Binding this site on a DNA polymerase III delta N-terminal domain-containing protein from the Parcubacteria group meant covering exposed aromatic and aliphatic side chains while accommodating the acidic and basic residues around them. A series of variants of a 78-residue helical minibinder was ranked against this surface. Every structure and every shift in binding came from computation, with none measured experimentally.

Target sequence: MYVVFYGSDRGGVRDAATKYIDKNLPKDATLTTIEAGDYVAGRVSDTLGATSLFGGSEWFVFDGPSENKDFSEEVKESLKEMGESTNIFVILENSLLAEPKKKFTKYAKVITEFSADKSELFNPFALAEALAEKDKRKLWLVLQEARLSGLRDEKIIGMLWWQLKALRLASRTNSAVEAGMKDFPYNKAKRALNKFSQEEPEQLSQSLLQLYHDGHAGKRDLDLALEEWALTL

Starting binder sequence: SDLDEIEEELQEALEKFAKTGDEEAAKEKLKELAKDNAEEVLEELEMMREMVEDLGMNKVLSSASIMIEIVKEIMKNR

The predicted pose of the binder on its target:
Amino acid sequence: MYVVFYGSDRGGVRDAATKYIDKNLPKDATLTTIEAGDYVAGRVSDTLGATSLFGGSEWFVFDGPSENKDFSEEVKESLKEMGESTNIFVILENSLLAEPKKKFTKYAKVITEFSADKSELFNPFALAEALAEKDKRKLWLVLQEARLSGLRDEKIIGMLWWQLKALRLASRTNSAVEAGMKDFPYNKAKRALNKFSQEEPEQLSQSLLQLYHDGHAGKRDLDLALEEWALTL
Amino acid sequence: SDLDEIEEELQEALEKFAKTGDEEAAKEKLKELAKDNAEEVLEELEMMREMVEDLGMNKVLSSASIMIEIVKEIMKNR
Repeated sequence: MYVVFYGSDRGGVRDAATKYIDKNLPKDATLTTIEAGDYVAGRVSDTLGATSLFGGSEWFVFDGPSENKDFSEEVKESLKEMGESTNIFVILENSLLAEPKKKFTKYAKVITEFSADKSELFNPFALAEALAEKDKRKLWLVLQEARLSGLRDEKIIGMLWWQLKALRLASRTNSAVEAGMKDFPYNKAKRALNKFSQEEPEQLSQSLLQLYHDGHAGKRDLDLALEEWALTL
Repeated sequence: SDLDEIEEELQEALEKFAKTGDEEAAKEKLKELAKDNAEEVLEELEMMREMVEDLGMNKVLSSASIMIEIVKEIMKNR
């Protein structure tokens, strides 16, 4: 079996790996650390074949395979076997893009990300949902949460704009095909329109765009303008 | 109705998967949601991926992409 701790918070990754080992390592188990600088061809295959003479499991730490291309490649080729192995593998990695993350996740017992940027984990749909519900108190609270998570106002505006675009498309059309949308999302947007006047999706879009331009030009405080916009919903 | 709840439950599942990376928990949840509504679940996830792609939210994008593939596998095995 294997577990993965990864991300841009390198201290968090190392702390998680240490805590996992401290909690789960049997007293009679063997722990071997393989760093990228110590890698030789076939080292991962050797760890898969390693067995305790007394029937205990072998524990291995793979520290930063991505820092060595050959190490990284052998690890990725071996993920199924490591997942099926009676040996325990603790893998420490940097940031993972979608394709590598998918491969690691497939057979991992645990995979956890430690991000130095908390904004990358914020739920981007919460702003869109609060706007679609036309719930100005909920929208204001979610706006504060987004800012406390480290989201920049431009990204917050992008999330709101995306929802307003869906509302405008739904308001101007009579079918999902006409809107260029799938049926389920289109029907949600149509239902959300019941809370809006016919003109509101366009008016809200224009006011949001105006405050973005005014803030970017230095004419308004974008932070206060967004709060005012949310409270006048 | 179960259809009215799909969006909220998918958002919660995506957030949980993005934070924990627990594919088995995500698969179990997606099997439940997709039991009678697999097409709607897939359509919602694809819209969610499109949004996060346009916004450049790479961590949520990678999680949404994995969840889409899980749902496609569930659909193939029915």

In the starting model, binder helices 1 and 3 covered target F125 and F184, while helix 3 and the following loop reached target M159 and W162. Each round edited the best design so far and was compared with it.

Round 1 tested A18K+E44Y. Binder A18 in helix 1 had grazed target L121, and E44 in helix 3 had rested on target F184 and formed a salt bridge with K188. Predicted affinity was essentially unchanged, and the starting design was retained. The new lysine made backbone-mediated hydrogen bonds with target K101 and E120, while the tyrosine kept the F184 contact without the salt bridge. Gains and losses may have cancelled.

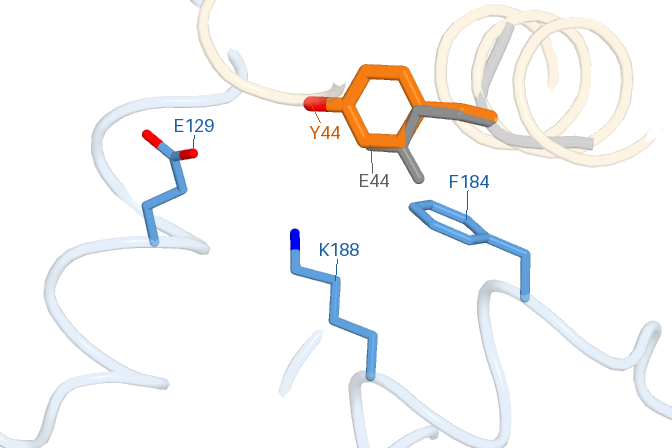
E44Y near target E129, F184 and K188, with the old binder overlaid on the new pose, the old side chain gray, the new one orange and target residues blue. In every panel, a dashed line is a polar contact in that particular model; only those that persist from model to model count as bonds in the text.

Round 2 introduced T20N in helix 1, where the threonine had no stable target contact. The variant ranked about level and was set aside. The asparagine only brushed target F114, probably too lightly to matter.

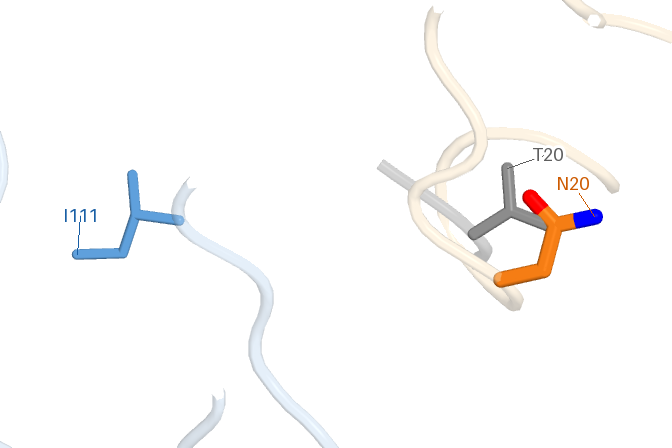
T20N shown with target I111.

Round 3 combined E40D+S62R. Binder E40 in helix 3 had lain against target F184, whereas S62 in helix 4 had no consistent partner. The calculation showed no clear preference, and neither edit was kept. The shorter aspartate still reached F184 and the arginine remained unengaged, which likely explained the tie.

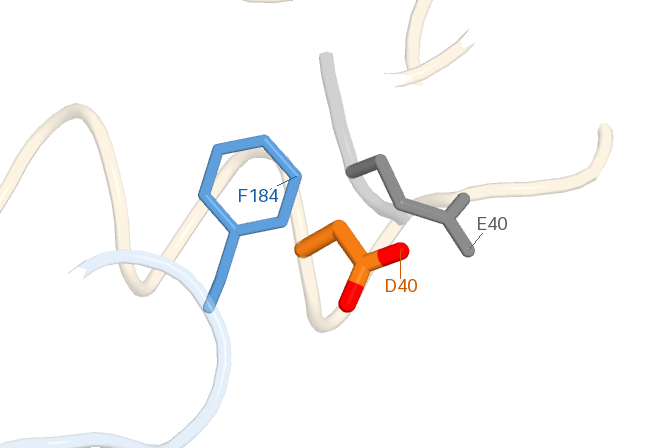
E40D beside target F184.

In round 4, K59T replaced a helix 4 lysine that had formed a salt bridge with target E120. The ranking hardly moved, so the starting design stood. The pose shifted, and the threonine contacted target D9 and A116 and hydrogen-bonded to E120, perhaps compensating for the lost charge pair.

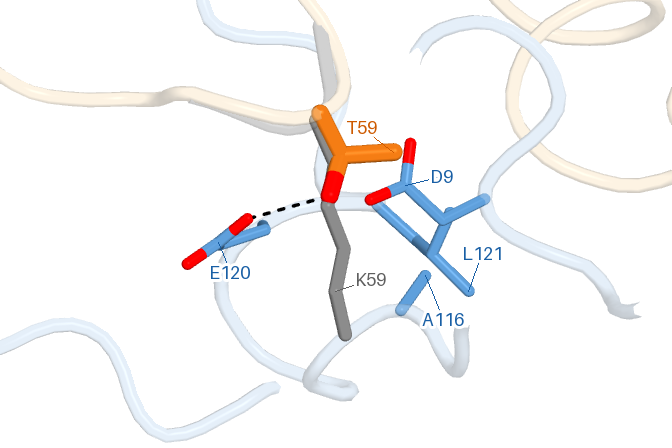
K59T with target D9, A116, E120 and L121, the old binder overlaid on the new pose.

Round 5 made the neighboring edit V60L, at a valine that had only skimmed target E120 and P124. This variant came out ahead in the prediction and became the best design so far. The leucine settled against P124, and elsewhere binder Q11 gained a hydrogen bond to target E129, although binder E7 also approached that like charge. The longer nonpolar side chain plausibly closed a gap over the proline ring.

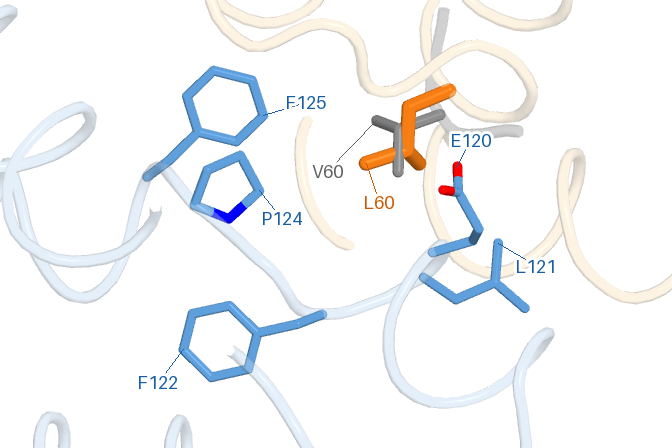
V60L with target E120, L121, F122, P124 and F125.

Round 6 tested D4R+E43W. Binder D4 in helix 1 had been in marginal contact with target R191, while E43 in helix 3 had lain against target K182 and F184 and hydrogen-bonded to the F184 backbone. The pair ranked far worse and was discarded. No reliable pose emerged, so new contacts could not be assigned. Repulsion between the arginines or a poor fit of the bulky indole could have been responsible.

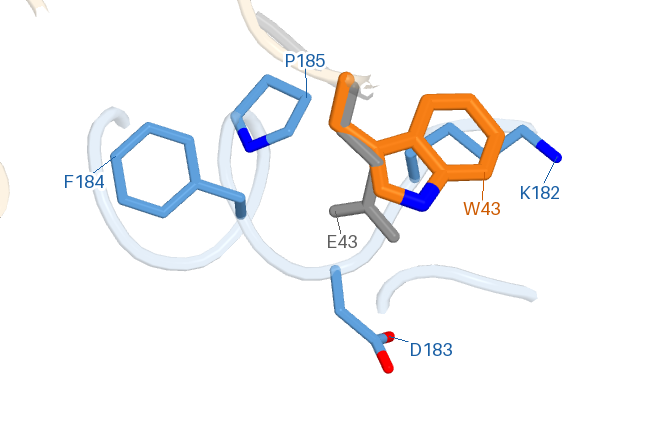
E43W near target K182, D183, F184 and P185, the variant overlaid on the earlier design's pose.

Round 7 introduced L55F in helix 3. The leucine had contacted target G158 and M159, with its backbone hydrogen-bonded to target K155. Predicted affinity fell, and leucine was retained. The phenylalanine kept these interactions and added packing against target K155 and W162, but binder Q11 lost its bond to target E129 and binder K19 lost contact with target L121. Accommodating the ring may have disturbed the seating of helix 1.

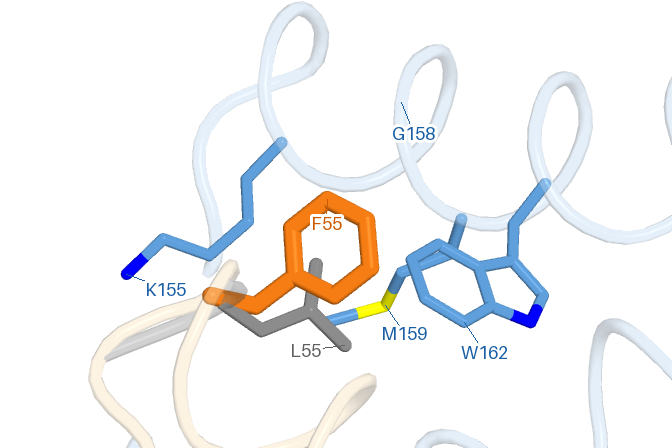
L55F with target K155, G158, M159 and W162, the old binder overlaid on the new pose.

Round 8 replaced two glutamates through E15M+E44I. Binder E15 in helix 1 had scarcely reached target L121, and E44 still had its contact with target F184 and salt bridge with K188. The calculation strongly favored the pair, and both edits joined V60L in the best design so far. The methionine lay against target L121 and N123, while the isoleucine covered F184 without the salt bridge. Nonpolar side chains probably suited the leucine and phenylalanine surfaces better than carboxylates, which are costly to strip of water. Neither edit was tested alone, so their contributions could not be separated.

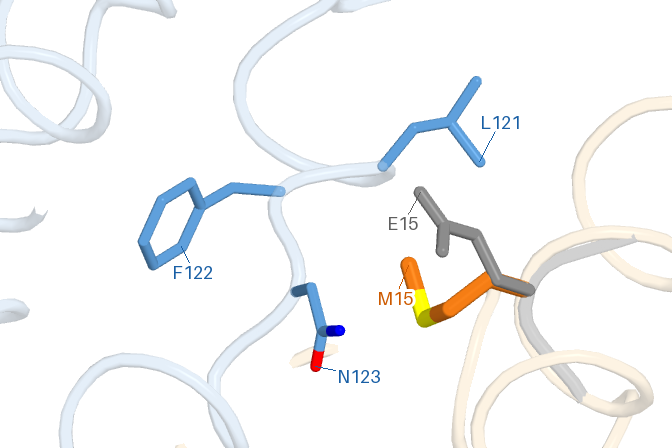
E15M with target L121, F122 and N123, the old binder overlaid on the new pose.

Round 9 examined Q11H in helix 1, where glutamine had contacted target F125 and hydrogen-bonded to E129. The two designs were roughly tied in the prediction, and glutamine stayed. Histidine preserved the F125 contact but lost the hydrogen bond, suggesting that this bond contributed little.

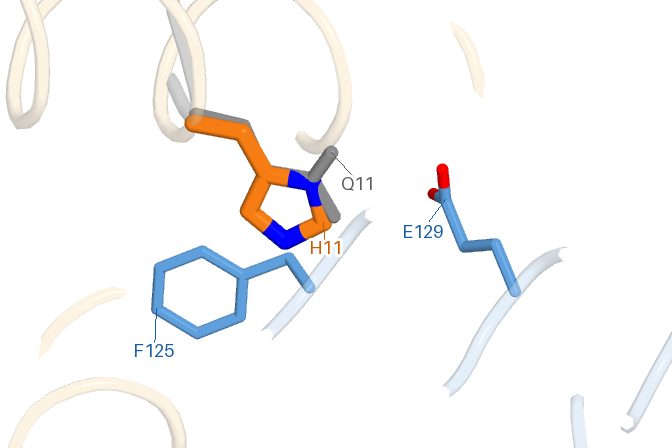
Q11H beside target F125 and E129.

Round 10 tested L3M+M48Y. Binder L3 in helix 1 had rested on target F184, and M48 in helix 3 on target F125. Predicted affinity held about steady, and the pair was not carried forward. Each replacement kept its aromatic partner, so both positions appeared to tolerate another side chain with substantial nonpolar surface.

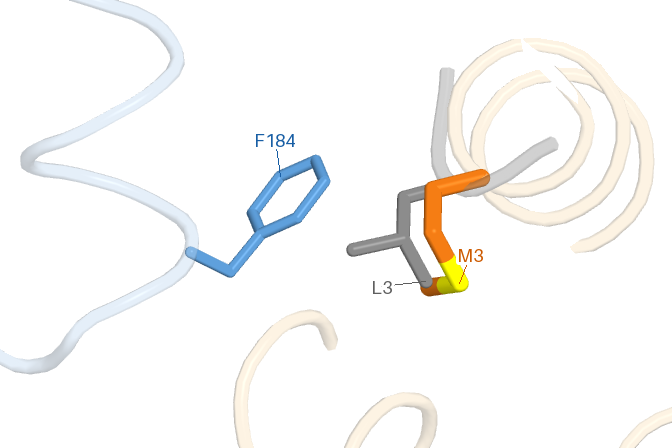
L3M beside target F184, the old binder overlaid on the new pose.

Round 11 combined E43W+M57K. Binder E43 had contacted target K182 and F184 and hydrogen-bonded to the backbone of D183 and F184. Binder M57, in the loop after helix 3, had lain against target E120, P124 and M159. The edits were predicted to destabilize the complex greatly and were dropped. The variant could not be placed with confidence, leaving no contacts to interpret. A charge against the nonpolar P124 and M159 may have been costly, but E43W, shared with round 6, was also a suspect.

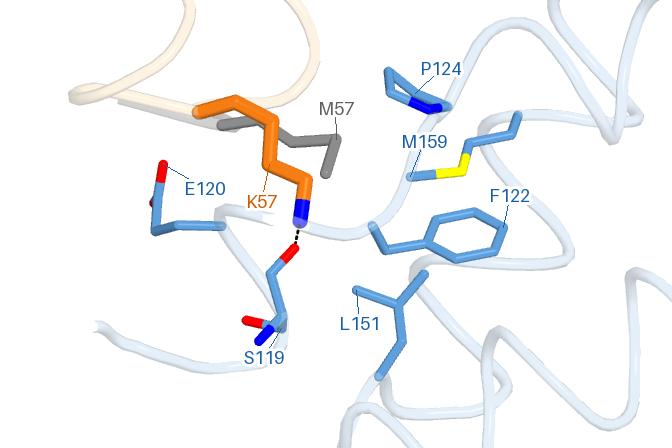
M57K with target S119, E120, F122, P124, L151 and M159.

In round 12, M15W replaced the methionine lying against target L121 and N123. The variant came out far behind in the prediction, so methionine remained. Tryptophan contacted target L121, F122 and N123 and hydrogen-bonded to the L121 backbone, while binder K59 lost its backbone hydrogen bond to target E120. These contacts did not explain so large a drop, though the rigid indole may have fitted less easily than a flexible chain.

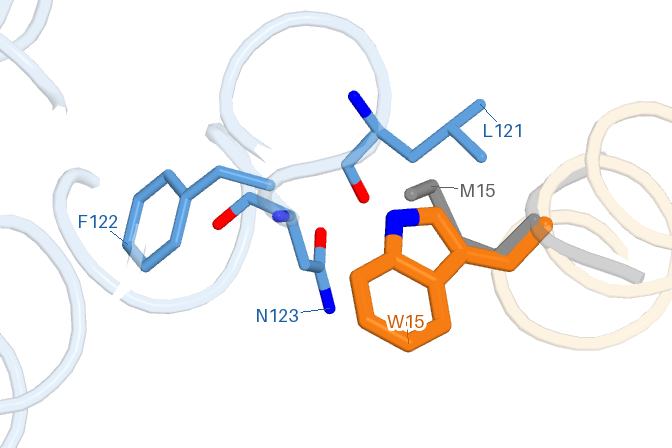
M15W beside target L121, F122 and N123.

Round 13 made the helix 1 edits D4E+E7N. Binder D4 by then formed a salt bridge with target R191, and E7 had touched target F184 and paired with K188 while sitting near the like-charged E129. The variant ranked about the same and was not adopted. Binder N7 hydrogen-bonded to E129 and stayed on F184, while binder E4 bridged to K188 and R191 but itself approached E129. Attraction and repulsion seemed largely to have moved from one position to the other.

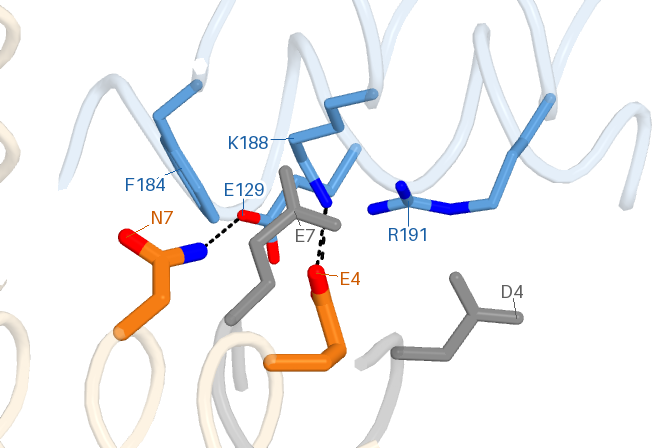
D4E+E7N with target E129, F184, K188 and R191.

Round 14 tested M47A in helix 3, where methionine had contacted target W162, F184 and P185. Predicted affinity rose, and the edit entered the best design so far. Alanine touched only P185, while binder E46 gained contact with target K182 and binder L55 lost contact with target G158. The small side chain may have let the helix sit more comfortably against the proline, although the contacts alone did not establish this.

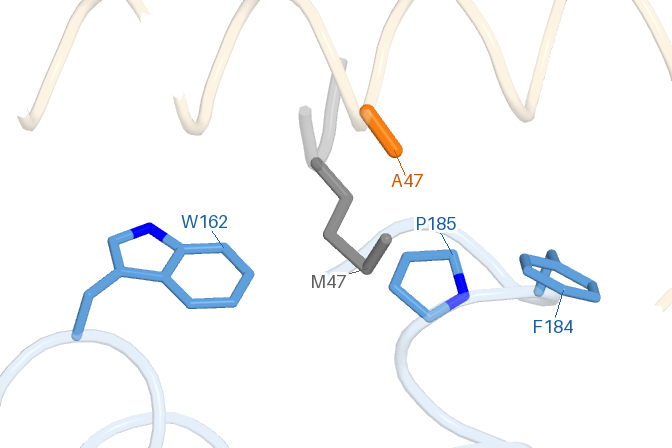
M47A beside target W162, F184 and P185.

Round 15 shortened two acidic side chains with E7D+E43D. Binder E7 had engaged target F184 and K188 close to E129, and E43 had contacted target K182 and hydrogen-bonded to the backbone of D183 and F184. The calculation favored neither design, and the glutamates were retained. Binder D7 kept the F184 contact and K188 salt bridge, whereas D43 lost the backbone bonds and merely grazed K182. Those bonds therefore appeared dispensable here, and their loss alone was unlikely to explain the E43W variants.

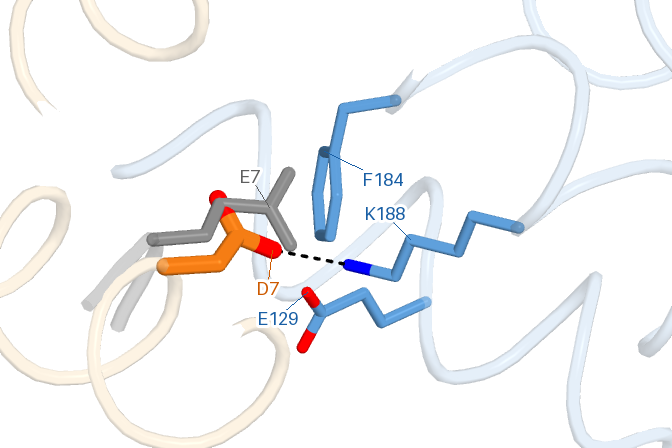
E7D with target E129, F184 and K188.

The best design overall was that of round 14, carrying E15M+E44I+M47A+V60L. It ranked far better than the start, and its interface was predicted with confidence.

Final binder sequence: SDLDEIEEELQEALMKFAKTGDEEAAKEKLKELAKDNAEEVLEILEAMREMVEDLGMNKLLSSASIMIEIVKEIMKNR

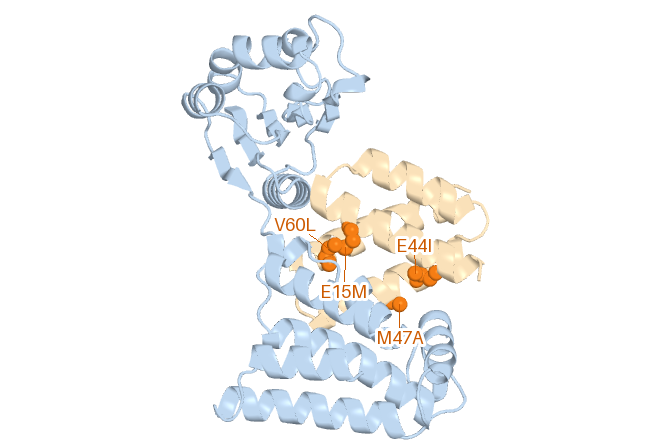
The final complex, with the target pale blue, the binder pale orange and the side chains of E15M+E44I+M47A+V60L as orange spheres.

The predictions favored a binder that covered the target's nonpolar surfaces with mostly medium-sized hydrophobic side chains. Binder Q11, L14, M48, M51 and V52 surrounded target F125, binder L3 and I44 covered target F184, and binder L55 and M57 lay on target M159. Leucine was preferred to valine at binder position 60, against target P124, and alanine to methionine at position 47, against target P185. Methionine at position 15, facing target L121, and isoleucine at 44 were jointly preferred to glutamates. At the rim, acidic binder D4 and E7 paired with target R191 and K188, and binder K59 with target D9, although several polar substitutions there were neutral. The calculation disfavored tryptophan at binder position 15 and phenylalanine at 55 despite their added contacts, and it strongly disfavored E43W in combination with either D4R or M57K.